# Mutating a nanobody against shikimate kinase

The starting design is a nanobody that meets its target, shikimate kinase from an Oscillospiraceae bacterium, with all three CDR loops and part of its framework. Every structure and effect on binding described here comes from computer modelling rather than measurement.

Target sequence: MKNIILIGMPGCGKTTIGKALARRLGREFIDSDTVFEETVYPNISKYFAEKGENEFRREETAILQRLAGKSGCIIATGGGVVERCENKDILRKGGIVVFVNRSPEDIARDVDTSNRPLLAEGRERIFRLFENRIEKYNDFCNIKIENNSTLEELCEKIINEVNSFNG

Starting nanobody: EVQLVESGGGLVQPGGSLRLSCAASGFIVGNNEMSWVRQAPGKGLEWVSYIEGGDGTTNYADSVKGRFTISRDNSKNTLYLQMNSLRAEDTASYYCARMPHEGYNYDVWGQGTLVTVSS

In silico complex, binder last:
């Protein structure tokens, strides 16, 4: 039974959708960032700030290799897994890669209303990151899903697309 | 503990120059996206410039482009803002700030340093 591997921008809904899919399908949910914090260093932001991107990406790739060896899991990945090209084959051998596409406008709207007002530079960063990564997400994925509906509808759509992909 | 401490603000005449420093502790400046953000009296925050972690790609607000230069010295763990051709509208408190990994809001701010551009 192949894994379902979720990729997409920070704030695109990977964790929420992944947990809902796991409950609905009776499968284990795994978040690769949680695995990082359990097995490498308990605070990703501190690790990244101190060790830098290259060290973080090396450890992230190692975690993805381990997770790709599992079966029947729903795996949410970090937003930057597409920044290392070697992760493409790792993920595709590990399961069906689903790009959860959420518009930068929708991401900005959610961030702005949840905990504190989004500053203009935070908004600029969302759009900059989206522009830099959109082609990489498209290249990595087997299935692209637009996150523009209810959680229930998204889960139905993902399940249907995954079932069609398997044949 | 993570800290950012700005210095170098002061009173300067129009057309003058000033160099702001931001000393960081508890993390590596060169590993992180760092920004200068300013707040003019009675106004909201205005982003000025950022420098990306790693390769150090920079960007500037249109209002300062060509006059201000962001830079860093990783051996001193310090961020800089060189401000040339200063104008009255550059009068503000200047803050350095760190953008967290995979986030959209600054997670560390300095206390700010006041720059006054006045005849």
């Amino acid at each position: 039974m192949k894994n379902i591997i979720l990729i997409g921008m920070p704030g695109c809904g990977k964790t929420t959708i992944g947990k809902a899919l796991a409950r609905r399908l009776g499968r284990e949910f795994i978040d690769s960032d949680t695995v990082f914090e359990e097995t490498v260093y308990p605070n990703i932001s501190k690790y990244f700030a101190e060790k830098g991107e290259n060290e973080f990406r090396r450890e992230e790739t190692a975690i993805l290799q381990r997770l790709a060896g599992k079966s029947g899991c729903i795996i949410a990945t970090g937003g930057g897994v597409v920044e290392r090209c070697e992760n493409k084959d790792i993920l595709r051998k590990g399961g069906i890669v689903v790009f959860v596409n959420r518009s930068p406008e929708d991401i900005a709207r959610d961030v702005d209303t949840s905990n504190r007002p989004l500053l203009a530079e935070g908004r600029e960063r969302i759009f900059r990151l989206f522009e830099n990564r959109i082609e990489k997400y498209n290249d990595f994925c087997n299935i692209k899903i637009e996150n523009n509906s209810t959680l229930e509808e998204l889960c139905e759509k993902i399940i249907n697309e995954v079932n069609s992909f398997n044949g | 503990e993570v800290q950012l401490v700005e210095s170098g603000g002061g009173l300067v005449q129009p057309g003058g120059s000033l160099r702001l420093s931001c000393a960081a502790s508890g993390f590596i400046v060169g590993n992180n996206e760092m920004s200068w953000v300013r707040q003019a009296p009675g106004k909201g925050l205005e982003w000025v410039s950022y420098i990306e972690g790693g390769d150090g790609t920079t960007n500037y607000a249109d209002s300062v482009k060509g006059r201000f230069t962001i830079s860093r010295d990783n051996s001193k763990n310090t961020l800089y803002l060189q401000m040339n051709s200063l104008r009255a509208e550059d009068t503000a408190s200047y803050y350095c700030a760190r953008m967290p990994h995979e986030g959209y809001n600054y997670d560390v701010w300095g206390q700010g340093t006041l720059v006054t551009v006045s005849s």

Residues are numbered sequentially along each chain, not by an antibody scheme. CDR1 lies against the target's Ala49 and Gly52, while the binder's Glu33 and Glu52 form salt bridges in the target's Arg125 and Arg128 patch. CDR3 stretches from target Phe48 and Phe56 past Pro10 to Leu119 and Glu121, where the framework also rests.

Each mutant is built on and compared with the reference, the best design so far.

## H101I

What happens when isoleucine replaces His101 in CDR3? The mutation is expected to make little difference, and the reference stands.

Both side chains lie against target Phe48 and Phe56, so that contact does not seem to require histidine. Gains, including a backbone hydrogen bond to target Arg125, may be offset by losses, including the framework's contacts with target Leu119.

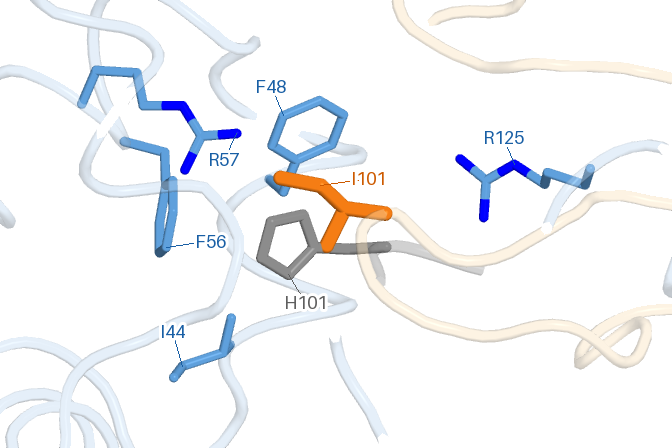
H101I, with the old side chain gray, the new one orange, and target residues including Phe48, Phe56 and Arg125 blue. Dashes in these pictures mark polar contacts in a single prediction; some don't hold up in repeat predictions, and the text doesn't count them.

## N31Y

How does tyrosine fare in place of Asn31 in CDR1? It is expected to help, and this mutant becomes the reference.

Asparagine hydrogen-bonds to the backbone of target Ala49 and touches Gly52. Tyrosine gives up that bond but spreads across target Glu50, Lys51 and Gly52. The surface its ring covers probably outweighs the lost bond.

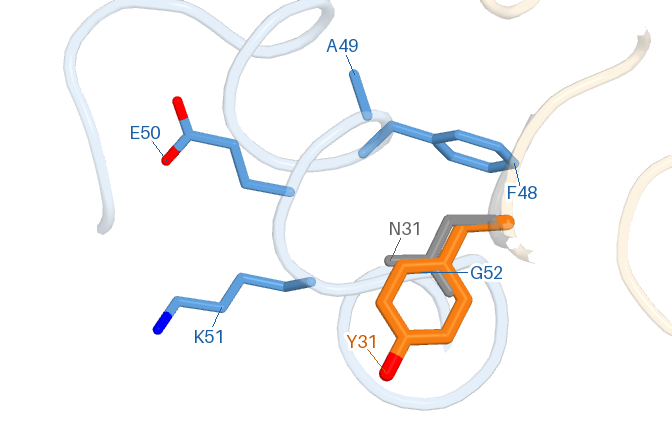
N31Y beside target Ala49, Glu50, Lys51 and Gly52.

## Y106F

What if CDR3's Tyr106 becomes phenylalanine? Predicted binding stays about level, so the reference keeps tyrosine.

Either ring rests on target Leu119 and Glu121. Removing the hydroxyl costs a hydrogen bond to Glu121, but a new backbone bond to target Arg116 may compensate.

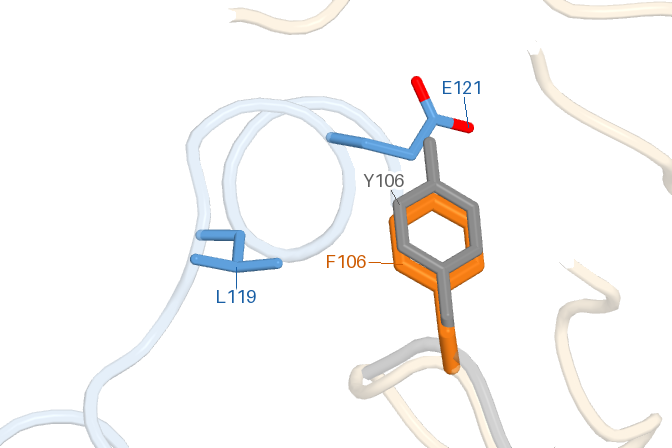
Y106F with target Leu119 and Glu121.

## E102D

What comes of shortening CDR3's Glu102 to aspartate? The change is expected to help, and Asp102 joins Tyr31 in the reference.

Aspartate retains the contact with target Pro10 and the salt bridge to Arg133, trading the bridge to Arg57 for a hydrogen bond to the Gly80 backbone. The binder's Asn105 also comes to rest on target Arg116. Backbone amides are good partners for a carboxylate, and the shorter side chain may seat its charge better beside this glycine loop.

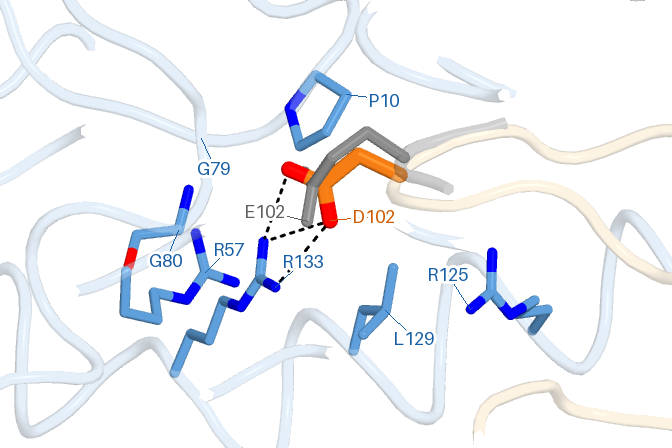
E102D among target Pro10, Arg57, Gly80 and Arg133.

## Y31Q

How does glutamine compare with the binder's Tyr31? It is expected to hurt badly, and tyrosine stays.

Glutamine touches target Gly52 and hydrogen-bonds to its backbone, but leaves Glu50 and Lys51. A hydrogen bond again appears to be a poor substitute for the ring's coverage.

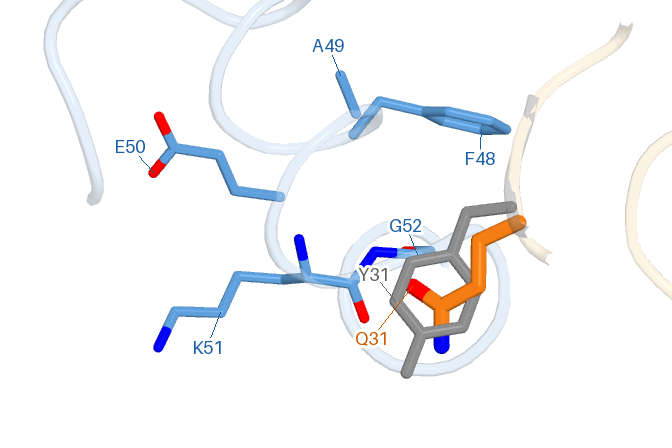
Y31Q near target Glu50, Lys51 and Gly52.

## Y31S

What does serine do in place of the binder's Tyr31? This mutation is expected to hurt greatly and is not kept.

Where tyrosine lies along target Glu50 to Gly52, serine only grazes Phe48, Gly52 and Glu53. It has a hydroxyl too, but apparently lacks the reach.

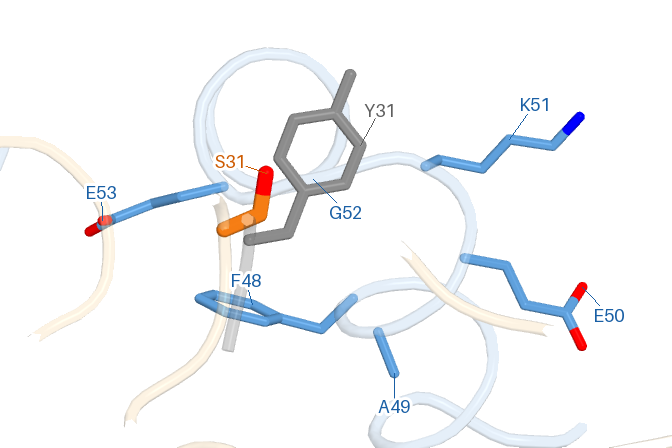
Y31S with the target stretch from Phe48 to Glu53.

## Y31A

And if the binder's Tyr31 becomes alanine? Alanine is expected to hurt severely, leaving the reference unchanged.

It cannot be placed reliably in the model, so its contacts are uncertain. Losing the ring's contact with target Glu50, Lys51 and Gly52 is a plausible cause.

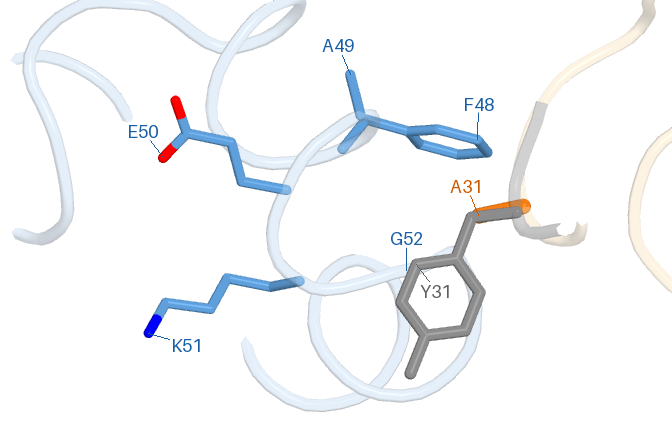
Y31A alongside target Phe48 through Gly52.

## Y50F

What follows when CDR2's Tyr50 becomes phenylalanine? The swap is expected to hurt, so Tyr50 remains.

The ring still leans on target Arg128 but no longer hydrogen-bonds to it, and the binder's Asn105 loses touch with target Arg116. This hydroxyl seems useful, and no new contact makes up for its removal.

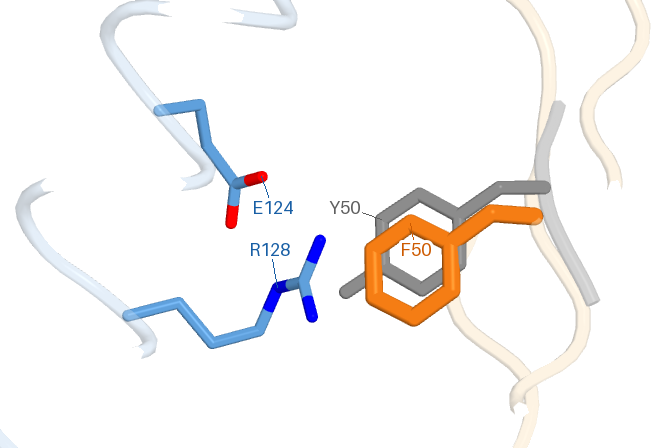
Y50F next to target Glu124 and Arg128.

## N105G

How does the design respond to glycine at CDR3's Asn105? Glycine is expected to hurt and is set aside.

Asparagine rests on target Arg116, whereas glycine makes no lasting contact, and the binder's Tyr104 parts from target Gly122. Hydrogen bonds gained elsewhere, to target Arg125 and Gly79, apparently fall short of compensating. Glycine may also loosen the loop.

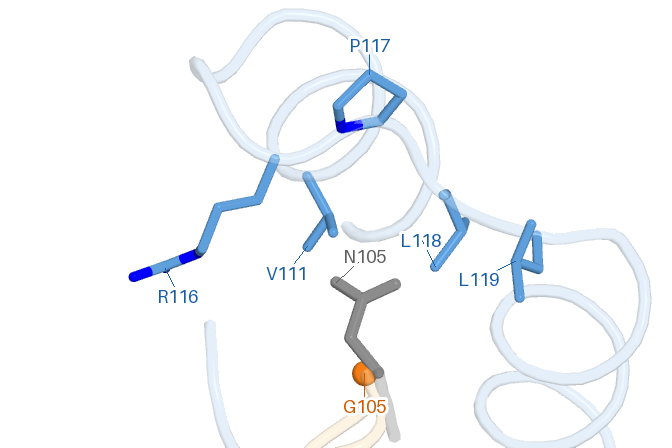
N105G with target Val111 and Arg116 through Leu119.

## D102Q

What is the effect of turning the binder's Asp102 into glutamine? It is expected to hurt a great deal, and aspartate is retained.

The contacts with target Pro10, Gly80 and Arg133 give way to a hydrogen bond with target Asp33. A neutral amide cannot form a salt bridge, which probably explains part of the loss.

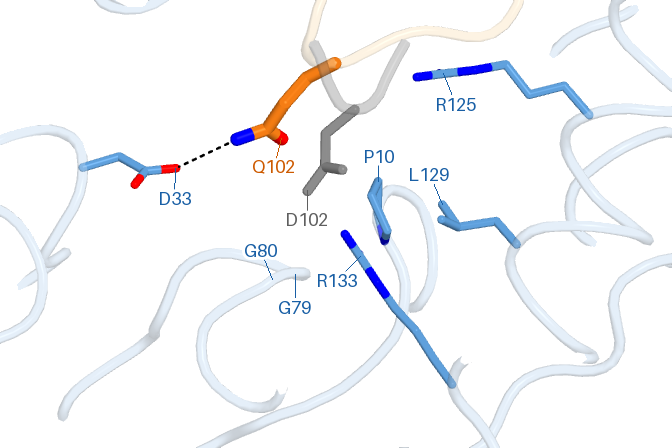
D102Q amid target Pro10, Asp33, Gly80 and Arg133.

## E52W

What if tryptophan takes the place of CDR2's Glu52? The mutation is expected to hurt sharply, so the reference holds.

Glutamate forms a salt bridge with target Arg128, which tryptophan merely brushes. The binder's Asn105 also loses target Arg116. Although aromatic rings can stack on arginine, charge pairing seems to matter more here.

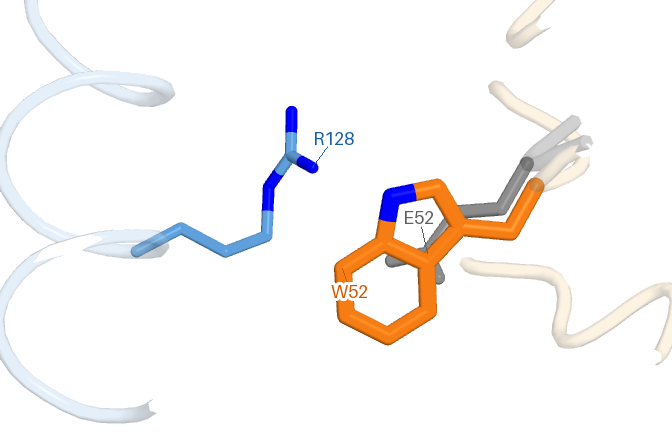
E52W beside target Arg128.

## D102I

How does isoleucine do at the binder's Asp102? It is expected to hurt and is not carried forward.

Isoleucine settles against target Ile44, abandoning Pro10, Gly80 and Arg133. The binder's Tyr104 and Asn105 also lose target Ile107 and Arg116, respectively. The missing carboxylate is again a likely cause, and the new hydrophobic contact may be why the penalty is milder than glutamine's.

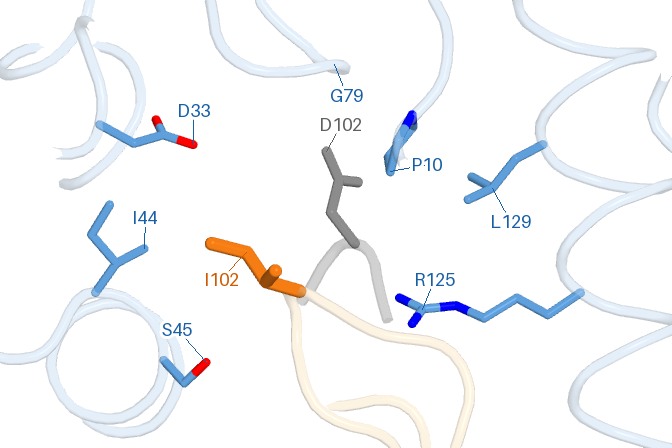
D102I with target Pro10, Asp33, Ile44 and Gly79.

## N105K

What happens with lysine in place of the binder's Asn105? Lysine is expected to help, and it enters the reference alongside Tyr31 and Asp102.

Asparagine touches only target Arg116. Lysine extends along Val111, Arg116 and Leu118 and hydrogen-bonds to the backbones of Val111 and Arg116. Its long hydrocarbon stem and terminal amine seem to gain enough to outweigh both the nearby positive charge of Arg116 and a lost contact between binder Tyr104 and target Gly122.

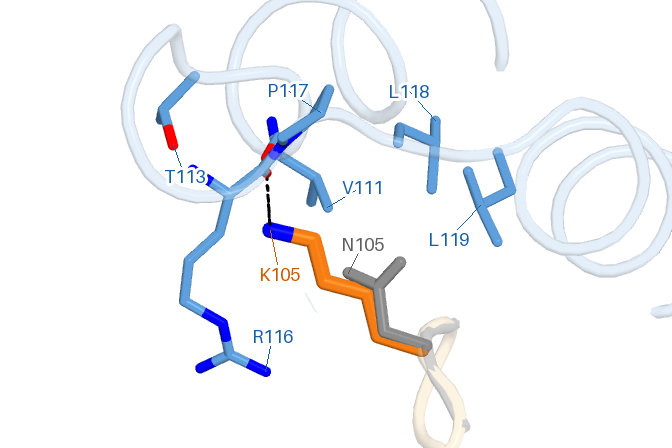
N105K near target Val111, Arg116 and Leu118.

## M99Y

What does tyrosine bring at CDR3's Met99? This mutation is expected to hurt considerably, and methionine stays.

Tyrosine preserves methionine's contact with target Arg125, touches Glu121, and adds hydrogen bonds to Glu121 and the Gly122 backbone. These contacts do not explain the result, though a rigid ring might fit less easily than a flexible chain.

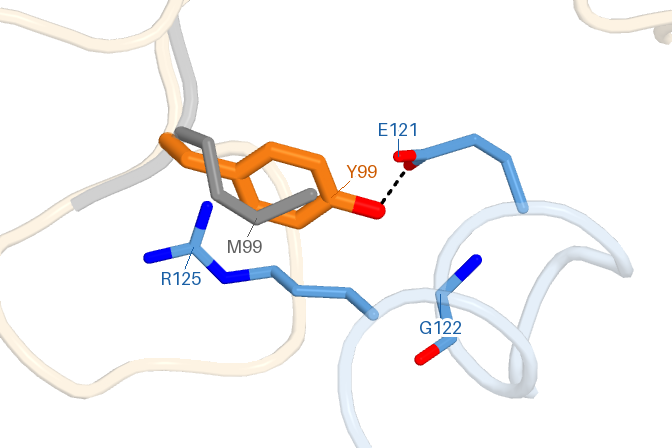
M99Y with target Glu121, Gly122 and Arg125.

## N32R

How does arginine fare at CDR1's Asn32? It is expected to hurt substantially, so the reference keeps asparagine.

Arginine still touches target Ala49 but exchanges the hydrogen bond to its backbone for bonds to target Ser45. Neighbouring CDR1 residues gain contacts, yet binder Glu33 ends up near the like-charged target Glu121, and binder Asp102 loses its bond to target Gly80. The longer side chain may be nudging the wider interface out of place.

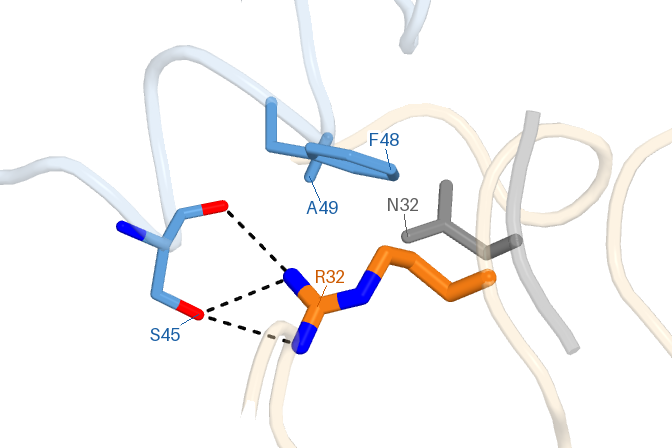
N32R beside target Ser45, Phe48 and Ala49.

## Y104W

What results from enlarging CDR3's Tyr104 to tryptophan? The larger ring is expected to hurt and is not adopted.

Tyrosine sits among target Pro10, Ile107 and Ile126, hydrogen-bonded to the Pro10 backbone. Tryptophan reaches more widely, including to target Met9, Val111 and Leu129, but loses that bond and Ile107. The bonds from binder Asp102 to target Gly80 and from binder Lys105 to target Val111 disappear too, suggesting that its bulk disturbs the loop.

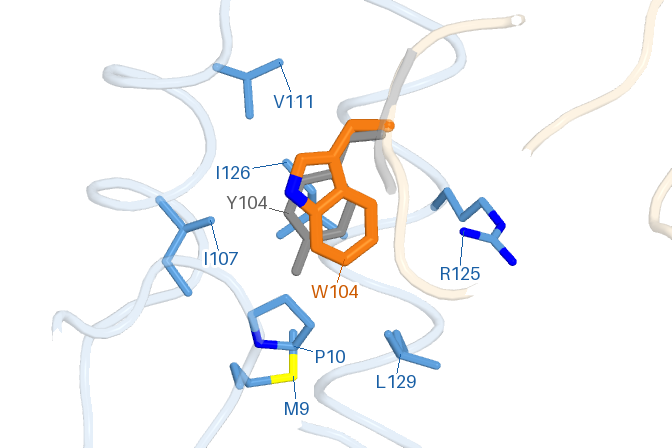
Y104W among target Met9, Pro10, Ile107, Val111 and Ile126.

## The resulting design and what the target favors

The best design overall carries N31Y, E102D and N105K. It is predicted to bind far better than the starting nanobody, with moderate confidence in the modelled interface.

Final nanobody: EVQLVESGGGLVQPGGSLRLSCAASGFIVGYNEMSWVRQAPGKGLEWVSYIEGGDGTTNYADSVKGRFTISRDNSKNTLYLQMNSLRAEDTASYYCARMPHDGYKYDVWGQGTLVTVSS

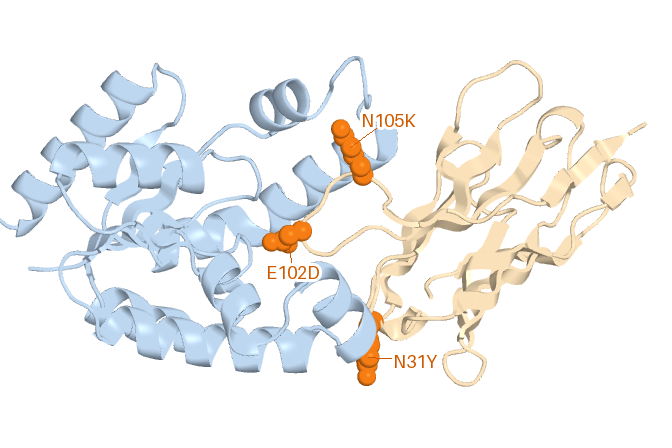
The whole final complex, with the target pale blue, the binder pale orange and the side chains that differ from the start as orange spheres.

The predictions favor a broad ring at binder position 31 to cover target Glu50 to Gly52, a short acid at 102 to meet target Gly80 and Arg133, and a long hydrogen-bond donor, lysine, at 105 to reach target Val111 and Arg116. Around target Arg128, they favor keeping the binder's Glu52 charge and Tyr50 hydroxyl. Binder positions 101 and 106 are more forgiving, accepting isoleucine and phenylalanine, respectively.

In the binder, the predictions argue against small or amide side chains at 31, neutral ones at 102, glycine at 105, and the bulkier replacements tried for Asn32, Met99 and Tyr104, even where these add contacts.